# Edits to a minibinder against a putative DNA-binding protein from Euzebya

The starting design was a helical minibinder of 91 residues, modelled with its N-terminal loop and first two helices against the target, a putative DNA-binding protein from Euzebya.

Target sequence: MFTADRTRVLSMDECVRLLREHQHGVGRVAFDDGLPVIFPVNYVLDAGRIVFRSAGGSKIDAAADGRMMAFEIDSVVVADGHVAHAWSVLVRGRSSVVTDDDEATFLRLSRLEPSAGGLKPTYVTIDVDQVTGRRF

Starting design: SNLNNIMPKEFRLMLEFASIQTVLSQLRMMLNGPITKQELDVVRRQLAYIKRQLDDIEAEMGDDPKLKKILKEVRKEYKEVRKAYKEKAAQ

Structure prediction before any mutation:
């Protein structure tokens, strides 16, 4: 890391643009589970919320309790052996478990993958209550 | 929490519109190719859900002219996909 800070805080407009341009992919979710925890997730942006399929009990338990979660995405583009562009967006908001069957079906379609083995997937949402971002 | 970081309503609604537009594009692609009866039923339910989302946004958004313009555009896209669904379902 350089001793001089070269990062720039993104505006709300730019954070929203990045979220609109990156409506699915791999992100990270973090929450307080007695200790700080962080998990990679496959996410989509749906109904203006971050949505991911949960495989772990702690993520479902936290969401069922309505705990605050952080969600992060970023990009690093390397050209000619050097970082050409780098940015990050951090979302913080209230989490929930999806319980409406029509909403769950909608989310399954928007992910373009069928449910494995006929099992009903569990989806967790994170409201986009706060957003910050940086460019490096 | 930092008050400058709070997502304003108009930006949140813009994210909702973008999400809906992405799903409408996906439904349009499904309808342009071979489609099963089960997939047609999913499209029908998705269109009903999208209509409810748009009605809810309209009720929340107030009189913001920018949001009204976007809503009009997205409702036009919704109607085009619904028409494609009806034509496919009638075959």
């Amino acid at each position: 890391m350089f001793t001089a800070d070269r990062t720039r805080v993104l505006s709300m407009d730019e954070c929203v643009r990045l979220l609109r341009e990156h409506q699915h992919g791999v992100g990270r979710v973090a929450f307080d589970d007695g200790l700080p925890v962080i998990f990679p997730v496959n996410y989509v942006l749906d109904a203006g919320r971050i949505v991911f399929r949960s495989a772990g009990g702690s993520k479902i338990d936290a969401a069922a309790d309505g705990r605050m979660m952080a969600f992060e995405i970023d990009s690093v583009v390397v050209a000619d052996g050097h970082v050409a562009h780098a940015w990050s967006v951090l979302v913080r908001g209230r989490s929930s478990v999806v319980t409406d069957d029509d909403e769950a079906t909608f989310l399954r379609l928007s992910r373009l993958e069928p449910s494995a083995g006929g099992l009903k997937p569990t989806y967790v949402t994170i409201d986009v209550d706060q957003v910050t971002g940086r460019r490096f | 929490s930092n008050l400058n970081n709070i997502m304003p309503k108009e930006f949140r609604l813009m994210l909702e519109f973008a999400s809906i537009q992405t799903v409408l594009s996906q439904l349009r692609m499904m309808l342009n190719g071979p489609i099963t009866k089960q997939e047609l039923d999913v499209v029908r339910r998705q269109l009903a859900y999208i209509k409810r989302q748009l009605d809810d946004i309209e009720a929340e958004m107030g009189d913001d002219p920018k949001l009204k313009k976007i809503l009009k555009e997205v409702r036009k896209e919704y109607k085009e996909v619904r028409k494609a669904y009806k034509e496919k379902a009638a075959q």

The binder's loop formed backbone hydrogen bonds with a target strand at D129 and V131. Helix 1 ran along target M12, V16, L19 and R20 toward D46 and F106, while helix 2 met target E103, F106 and L109. All structures and effects described here came from computation, not from experiment. Each mutant was compared with its parent, the best design at that point.

1. M7Q replaced a loop methionine that lay among target M12, V16, V128 and V131 and formed a backbone hydrogen bond with D129. Predicted affinity decreased sharply, and the parent was kept. The mutant could not be placed reliably on the target, probably because a polar amide suited this hydrophobic patch poorly.

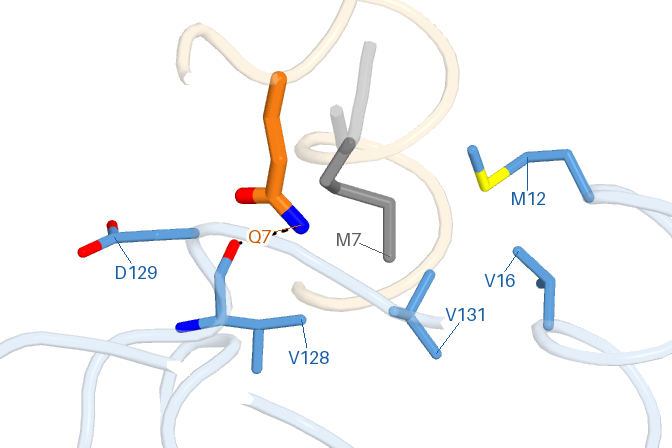
M7Q, with the old side chain in gray, the new one in orange, and target M12, V16, V128, D129 and V131 in blue. Dashes in these pictures mark polar contacts in a single prediction; only those that persist from model to model count as bonds in the text.

2. Q53G removed a helix 2 side chain that only grazed target A47. The predicted effect was neutral, and the edit was not retained. Glycine made no lasting contact, suggesting that the glutamine had contributed little.

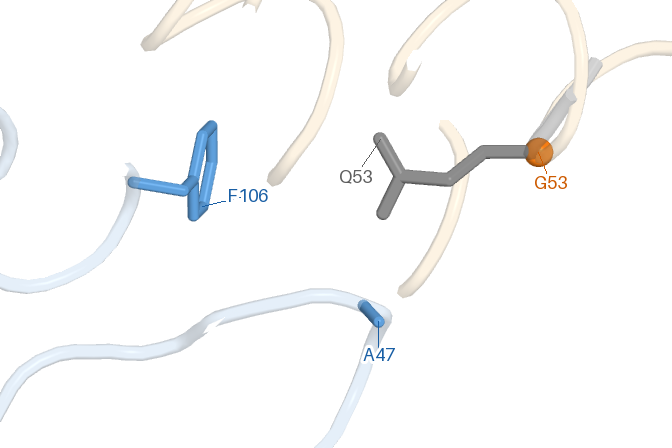
Q53G beside target A47 and F106.

3. L15W enlarged a helix 1 residue that rested against target V16 and L19. The mutant greatly underperformed in silico and was dropped. No dependable binding arrangement emerged; the indole was probably too large for the space that leucine had occupied.

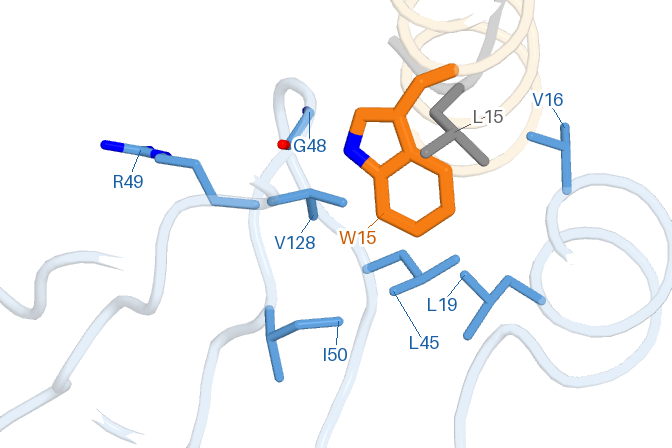
L15W with target residues including V16, L19, L45 and V128.

4. L27N put an amide in place of a helix 1 leucine that had no persistent target contact. Predicted affinity was essentially unchanged, and the parent stood. Asparagine also found no partner, which probably explained the indifference.

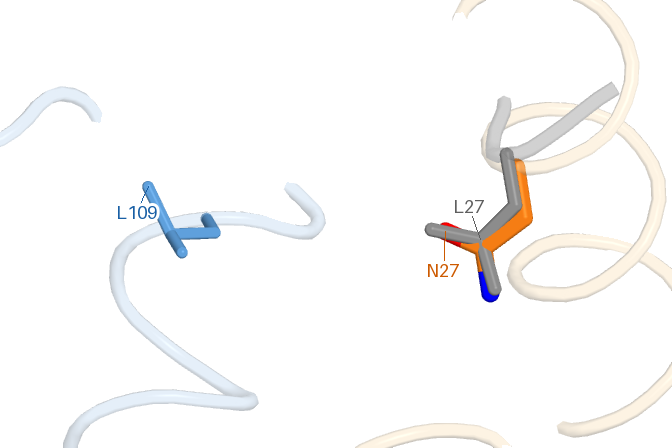
L27N near target L109.

5. T22Y replaced the helix 1 threonine that hydrogen-bonded to target Q23. The predicted effect was negative, so threonine stayed. Tyrosine lay against target Q23 and H24 and hydrogen-bonded to H24 instead, while binder Y49 and R52 gained contacts with target D102. These additions may not have made up for the lost bond to Q23 or the cost of accommodating a ring.

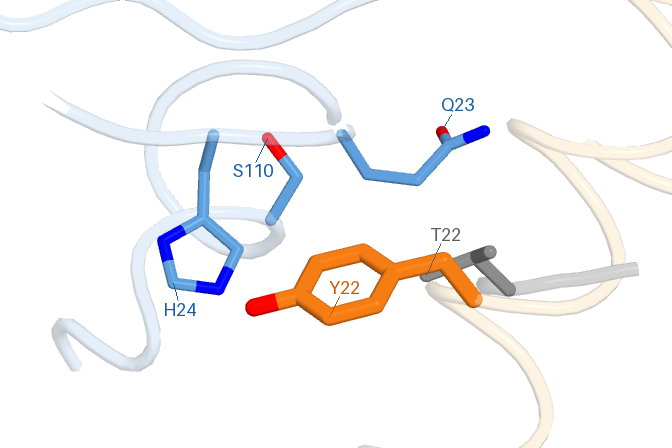
T22Y with target Q23, H24 and S110.

6. Y49K exchanged a helix 2 tyrosine that leaned on target E103 for lysine. The mutant outperformed the parent in silico and replaced it. Lysine formed salt bridges with target D46 and E103; binder S19 reached target A47, and binder V42 shifted from target L109 to F106. The benefit could have come from removing the aromatic ring from these acidic surroundings as much as from adding a charge.

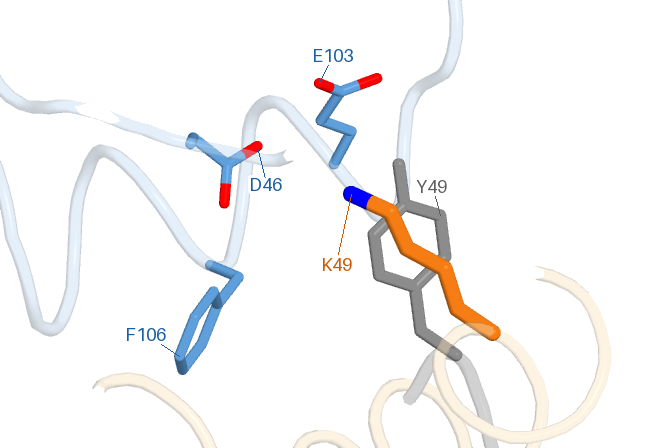
Y49K with target D46, E103 and F106.

7. N5V, P8E and E16D were combined. In the binder's loop, N5 had touched target T132 and made a backbone hydrogen bond with V131, and P8 had rested on target M12; E16 in helix 1 had brushed target A47 and G48. Predicted affinity decreased steeply, and no edit was kept. Valine and aspartate preserved the earlier contacts, but the new glutamate lost target M12. Losing proline's nonpolar contact and rigidity was a plausible cause, although no edit was tested alone.

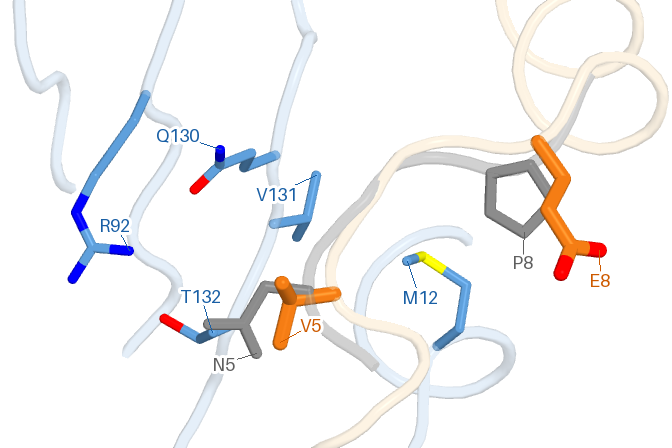
N5V and P8E with target M12, R92, Q130, V131 and T132.

8. I6T and K49S altered a loop isoleucine in marginal contact with target M12, D129 and Q130, and the lysine paired with target D46 and E103. The mutant performed about as well as the parent in silico and was not adopted. Threonine stayed peripheral, and serine made no stable contact. Unless I6T compensated, the salt bridges were dispensable, suggesting that Y49K had helped largely by removing tyrosine.

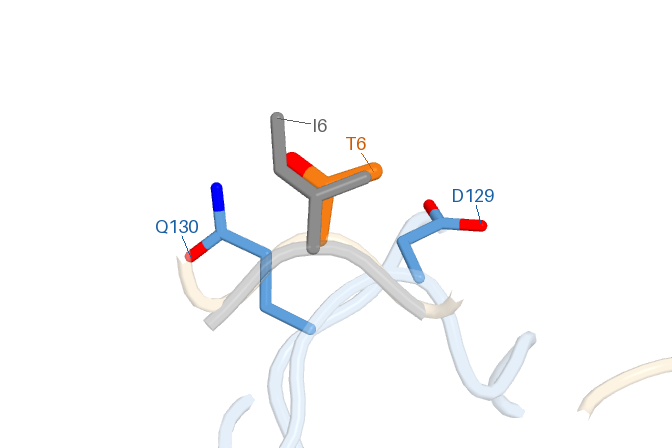
I6T beside target D129 and Q130.

9. M7W placed an indole at the loop position surrounded by target M12, V16, V128 and V131. The predicted effect was strongly negative, and methionine was retained. The complex could not be modelled with confidence. Hydrophobicity alone was apparently insufficient, and the rigid ring probably did not fit.

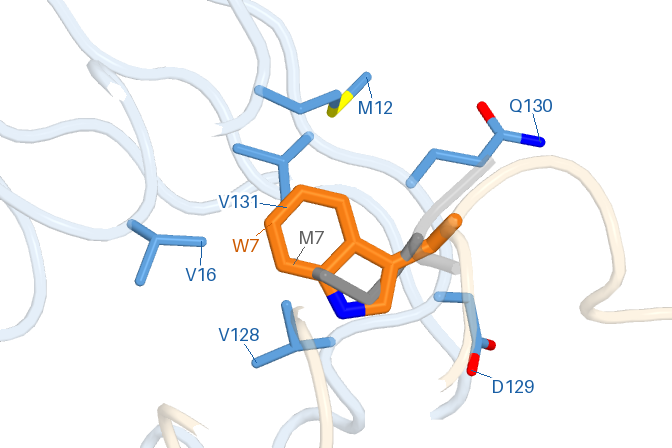
M7W among target M12, V16 and V128 to V131.

10. F11L shortened a helix 1 side chain that covered target M12, D13 and V16. Predicted affinity held steady, and the parent remained. Leucine lost target D13 but kept M12 and V16, suggesting that these nonpolar contacts did not require an aromatic ring.

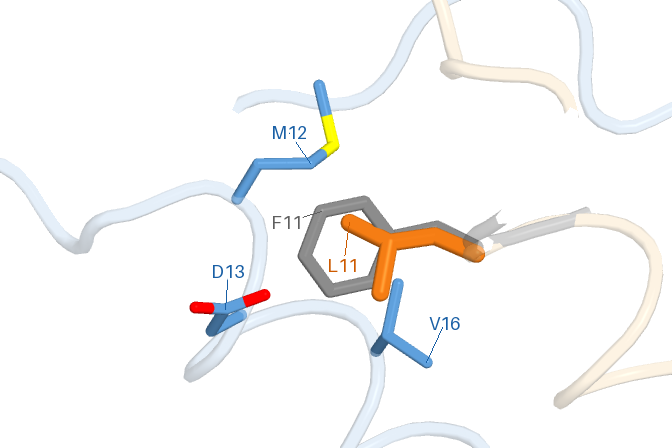
F11L with target M12, D13 and V16.

11. N5E and L27Q changed the loop asparagine beside target V131 and T132, and a helix 1 leucine that in this parent touched target F106. The mutant underperformed in silico and was set aside. Glutamate kept the strand contacts and added a salt bridge with target R92, whereas glutamine left F106. Binder L15, S19 and V42 also lost contact with target V128, A47 and F106, respectively. Looser packing may have outweighed the new bridge, but the edits were not separated.

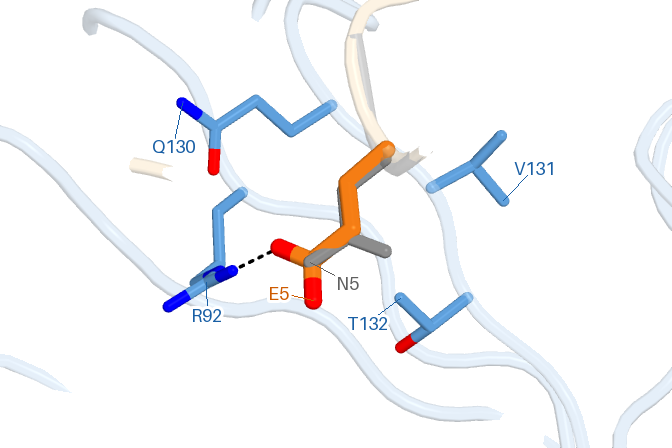
N5E with target R92, Q130, V131 and T132.

12. L27E, made alone, put a charge in place of the leucine touching target F106. The predicted effect was negligible, and leucine stayed. Glutamate had no steady partner, so this contact with F106 appeared expendable. That pointed indirectly to N5E as the likelier liability in the preceding mutant.

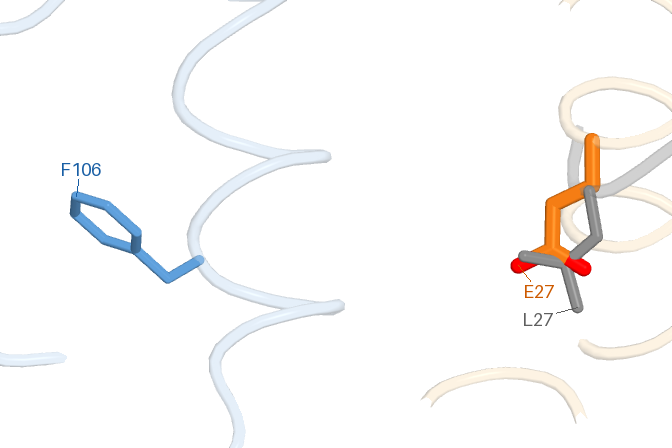
L27E near target F106.

13. L15Y, A18L and L27Y enlarged three helix 1 residues. Binder L15 had contacted target V16, L19 and V128, while binder A18 and L27 had met target R20 and F106, respectively. Predicted affinity decreased greatly, and the edits were discarded. No reliable placement was found. Crowding at position 15 would agree with L15W, but the other edits could also have contributed.

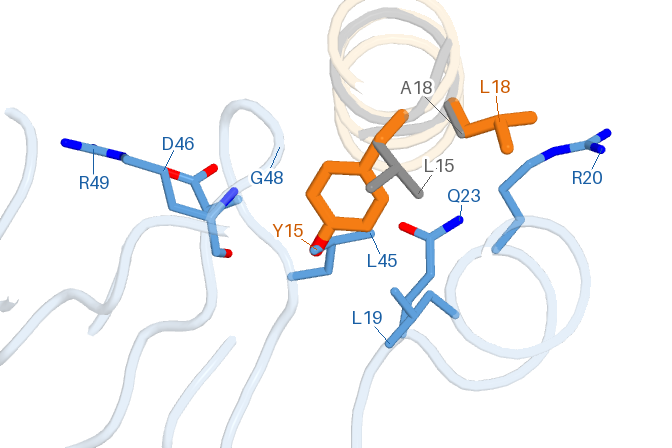
L15Y and A18L, with the mutant laid onto the parent's pose, near target residues including L19, R20, Q23 and L45.

14. A18L and Q38L introduced leucines at the alanine facing target R20 and at a helix 2 glutamine without a steady partner. The mutant underperformed by a wide margin in silico and was rejected. Binder L18 touched target R20 and Q23 and binder L38 remained free, but binder L15 lost target L19 and V128. The larger residue at position 18 may have propped helix 1 away from the surface, although an effect of Q38L was not excluded.

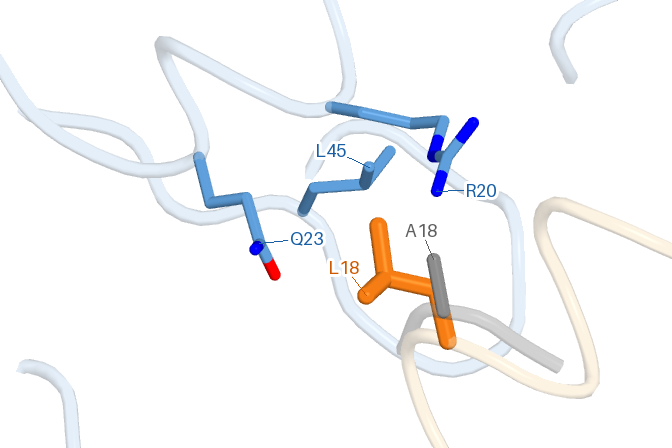
A18L with target R20, Q23 and L45.

15. F11Y and F17Q replaced two helix 1 phenylalanines, the first against target M12, D13 and V16 and the second without lasting contact. Predicted affinity increased, and both edits were carried forward. Tyrosine preserved the ring's contacts and added a hydrogen bond to target D13, while glutamine stayed unengaged. Binder S19 also met target L45 and hydrogen-bonded to the backbone of A47. The tyrosine hydroxyl offered a plausible explanation, but its share was not isolated.

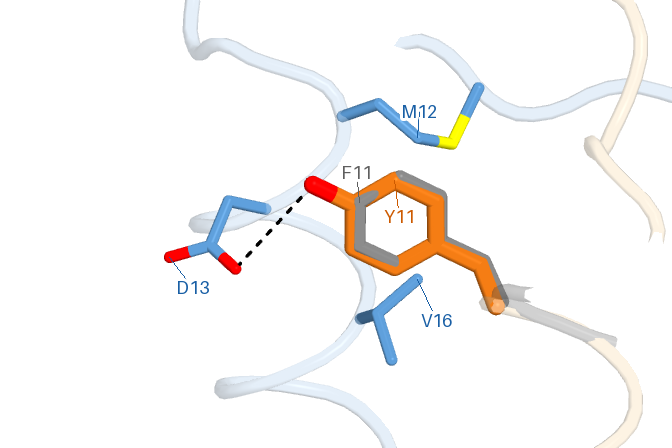
F11Y with target M12, D13 and V16.

16. Q46K gave a positive charge to a helix 2 residue lying against target F106. The predicted effect was positive, and the mutant became the parent. Lysine retained that contact and formed salt bridges with target D46 and E103. Elsewhere, binder K49 paired with target D100 and binder Q26 lost target R111. Lysine probably suited the site because its hydrocarbon stem could cover the ring while its amine reached the acids.

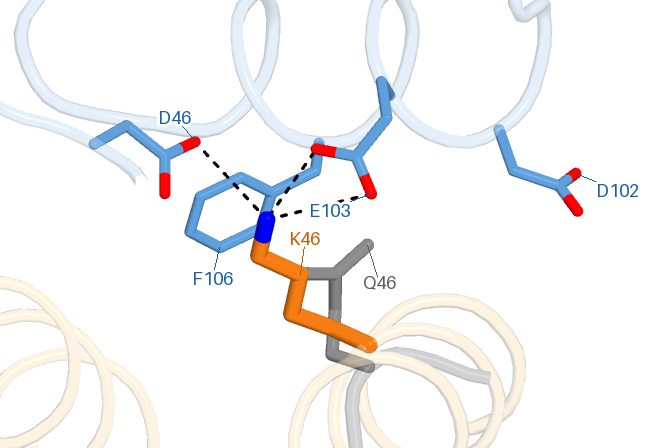
Binder Q46K with target D46, D102, E103 and F106.

17. V42A, R45K and K83A were made together. In helix 2, V42 had contacted target F106 and L109, and R45 had formed a salt bridge with target D102; K83 in helix 3 had no regular partner. The mutant outperformed the parent in silico, and all three edits were kept. Binder A42 only skimmed valine's former partners, K45 kept the bridge and lay against target D102, and binder A83 stayed free. Binder M30 and Q38 gained contacts with target S110 and L109, respectively. Smaller side chains may have let the helices settle closer, but no single edit could be credited.

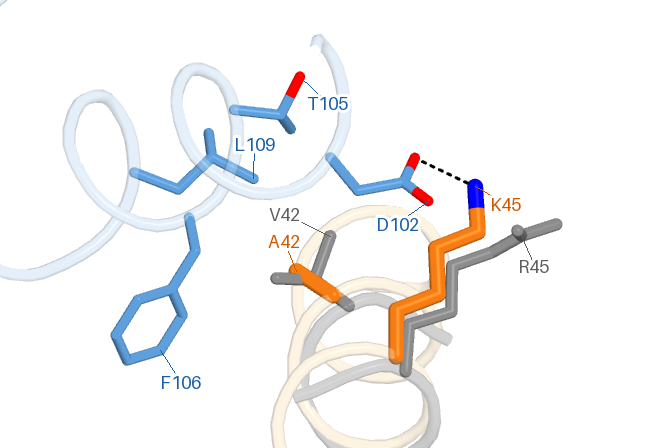
V42A and R45K with target D102, T105, F106 and L109.

18. M7I, E16M and Q38E changed the loop methionine against target M12, V16 and V128, the helix 1 glutamate grazing target A47 and G48, and the helix 2 glutamine on target L109. Predicted affinity was about the same, and the parent was retained. Isoleucine kept the backbone bond to target D129 and contacted V128, D129 and V131, leaving M12 and V16. Binder M16 met target A47 and binder E38 added a salt bridge with target R108, but binder S19 and T22 lost hydrogen bonds to target A47 and Q23, respectively. Gains and losses may have cancelled.

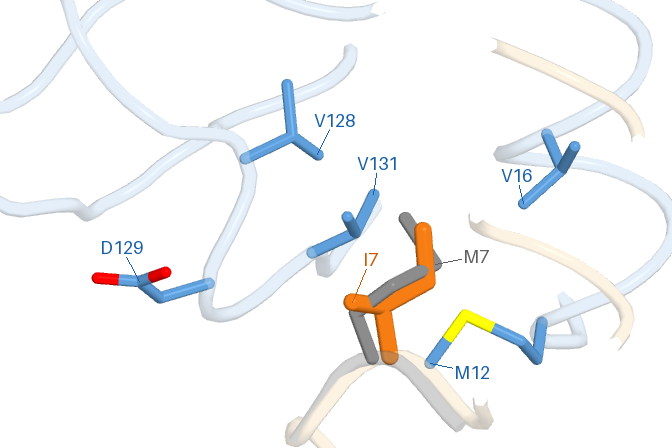
M7I with target M12, V16, V128, D129 and V131.

The best design was mutant 17, which carried F11Y, F17Q, V42A, R45K, Q46K, Y49K and K83A. It far outperformed the starting design in silico, and its interface was predicted with confidence.

Final design: SNLNNIMPKEYRLMLEQASIQTVLSQLRMMLNGPITKQELDAVRKKLAKIKRQLDDIEAEMGDDPKLKKILKEVRKEYKEVRAAYKEKAAQ

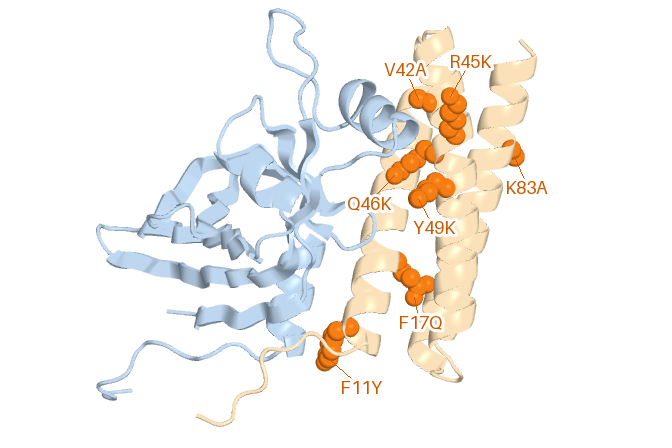
The final complex, with the target in pale blue, the binder in pale orange and side chains that differ from the start as orange spheres.

Overall, the predictions favored a binder whose loop paired with target V131 and D129 through the backbone of positions 5 and 7, with medium-sized nonpolar side chains on the adjoining hydrophobic patch. These were methionine at 7 (isoleucine was tolerated in combination), proline at 8 and leucine at 15. Binder position 11 needed to cover target M12 and V16; leucine or phenylalanine served, and tyrosine also hydrogen-bonded to D13. Further along helix 1, the small binder residues A18, S19 and T22 fitted against target R20, Q23 and L45 to G48 and supplied hydrogen bonds.

On helix 2, the predictions favored positive charge toward target D46, D102 and E103, most clearly a lysine at binder position 46 that also lay against target F106. Lysine at 45 and alanine at 42 were part of a favorable combination, and lysine was preferred to tyrosine at 49, though its charge appeared optional. Binder positions 27 and 53 tolerated the single edits tried. The predictions disfavored glutamine or tryptophan at 7, large aromatics at 15 and 22 and, less certainly because they came with other edits, leucine at 18 and glutamate at 5 or 8. An added salt bridge or hydrogen bond did not reliably raise predicted affinity when existing contacts were lost.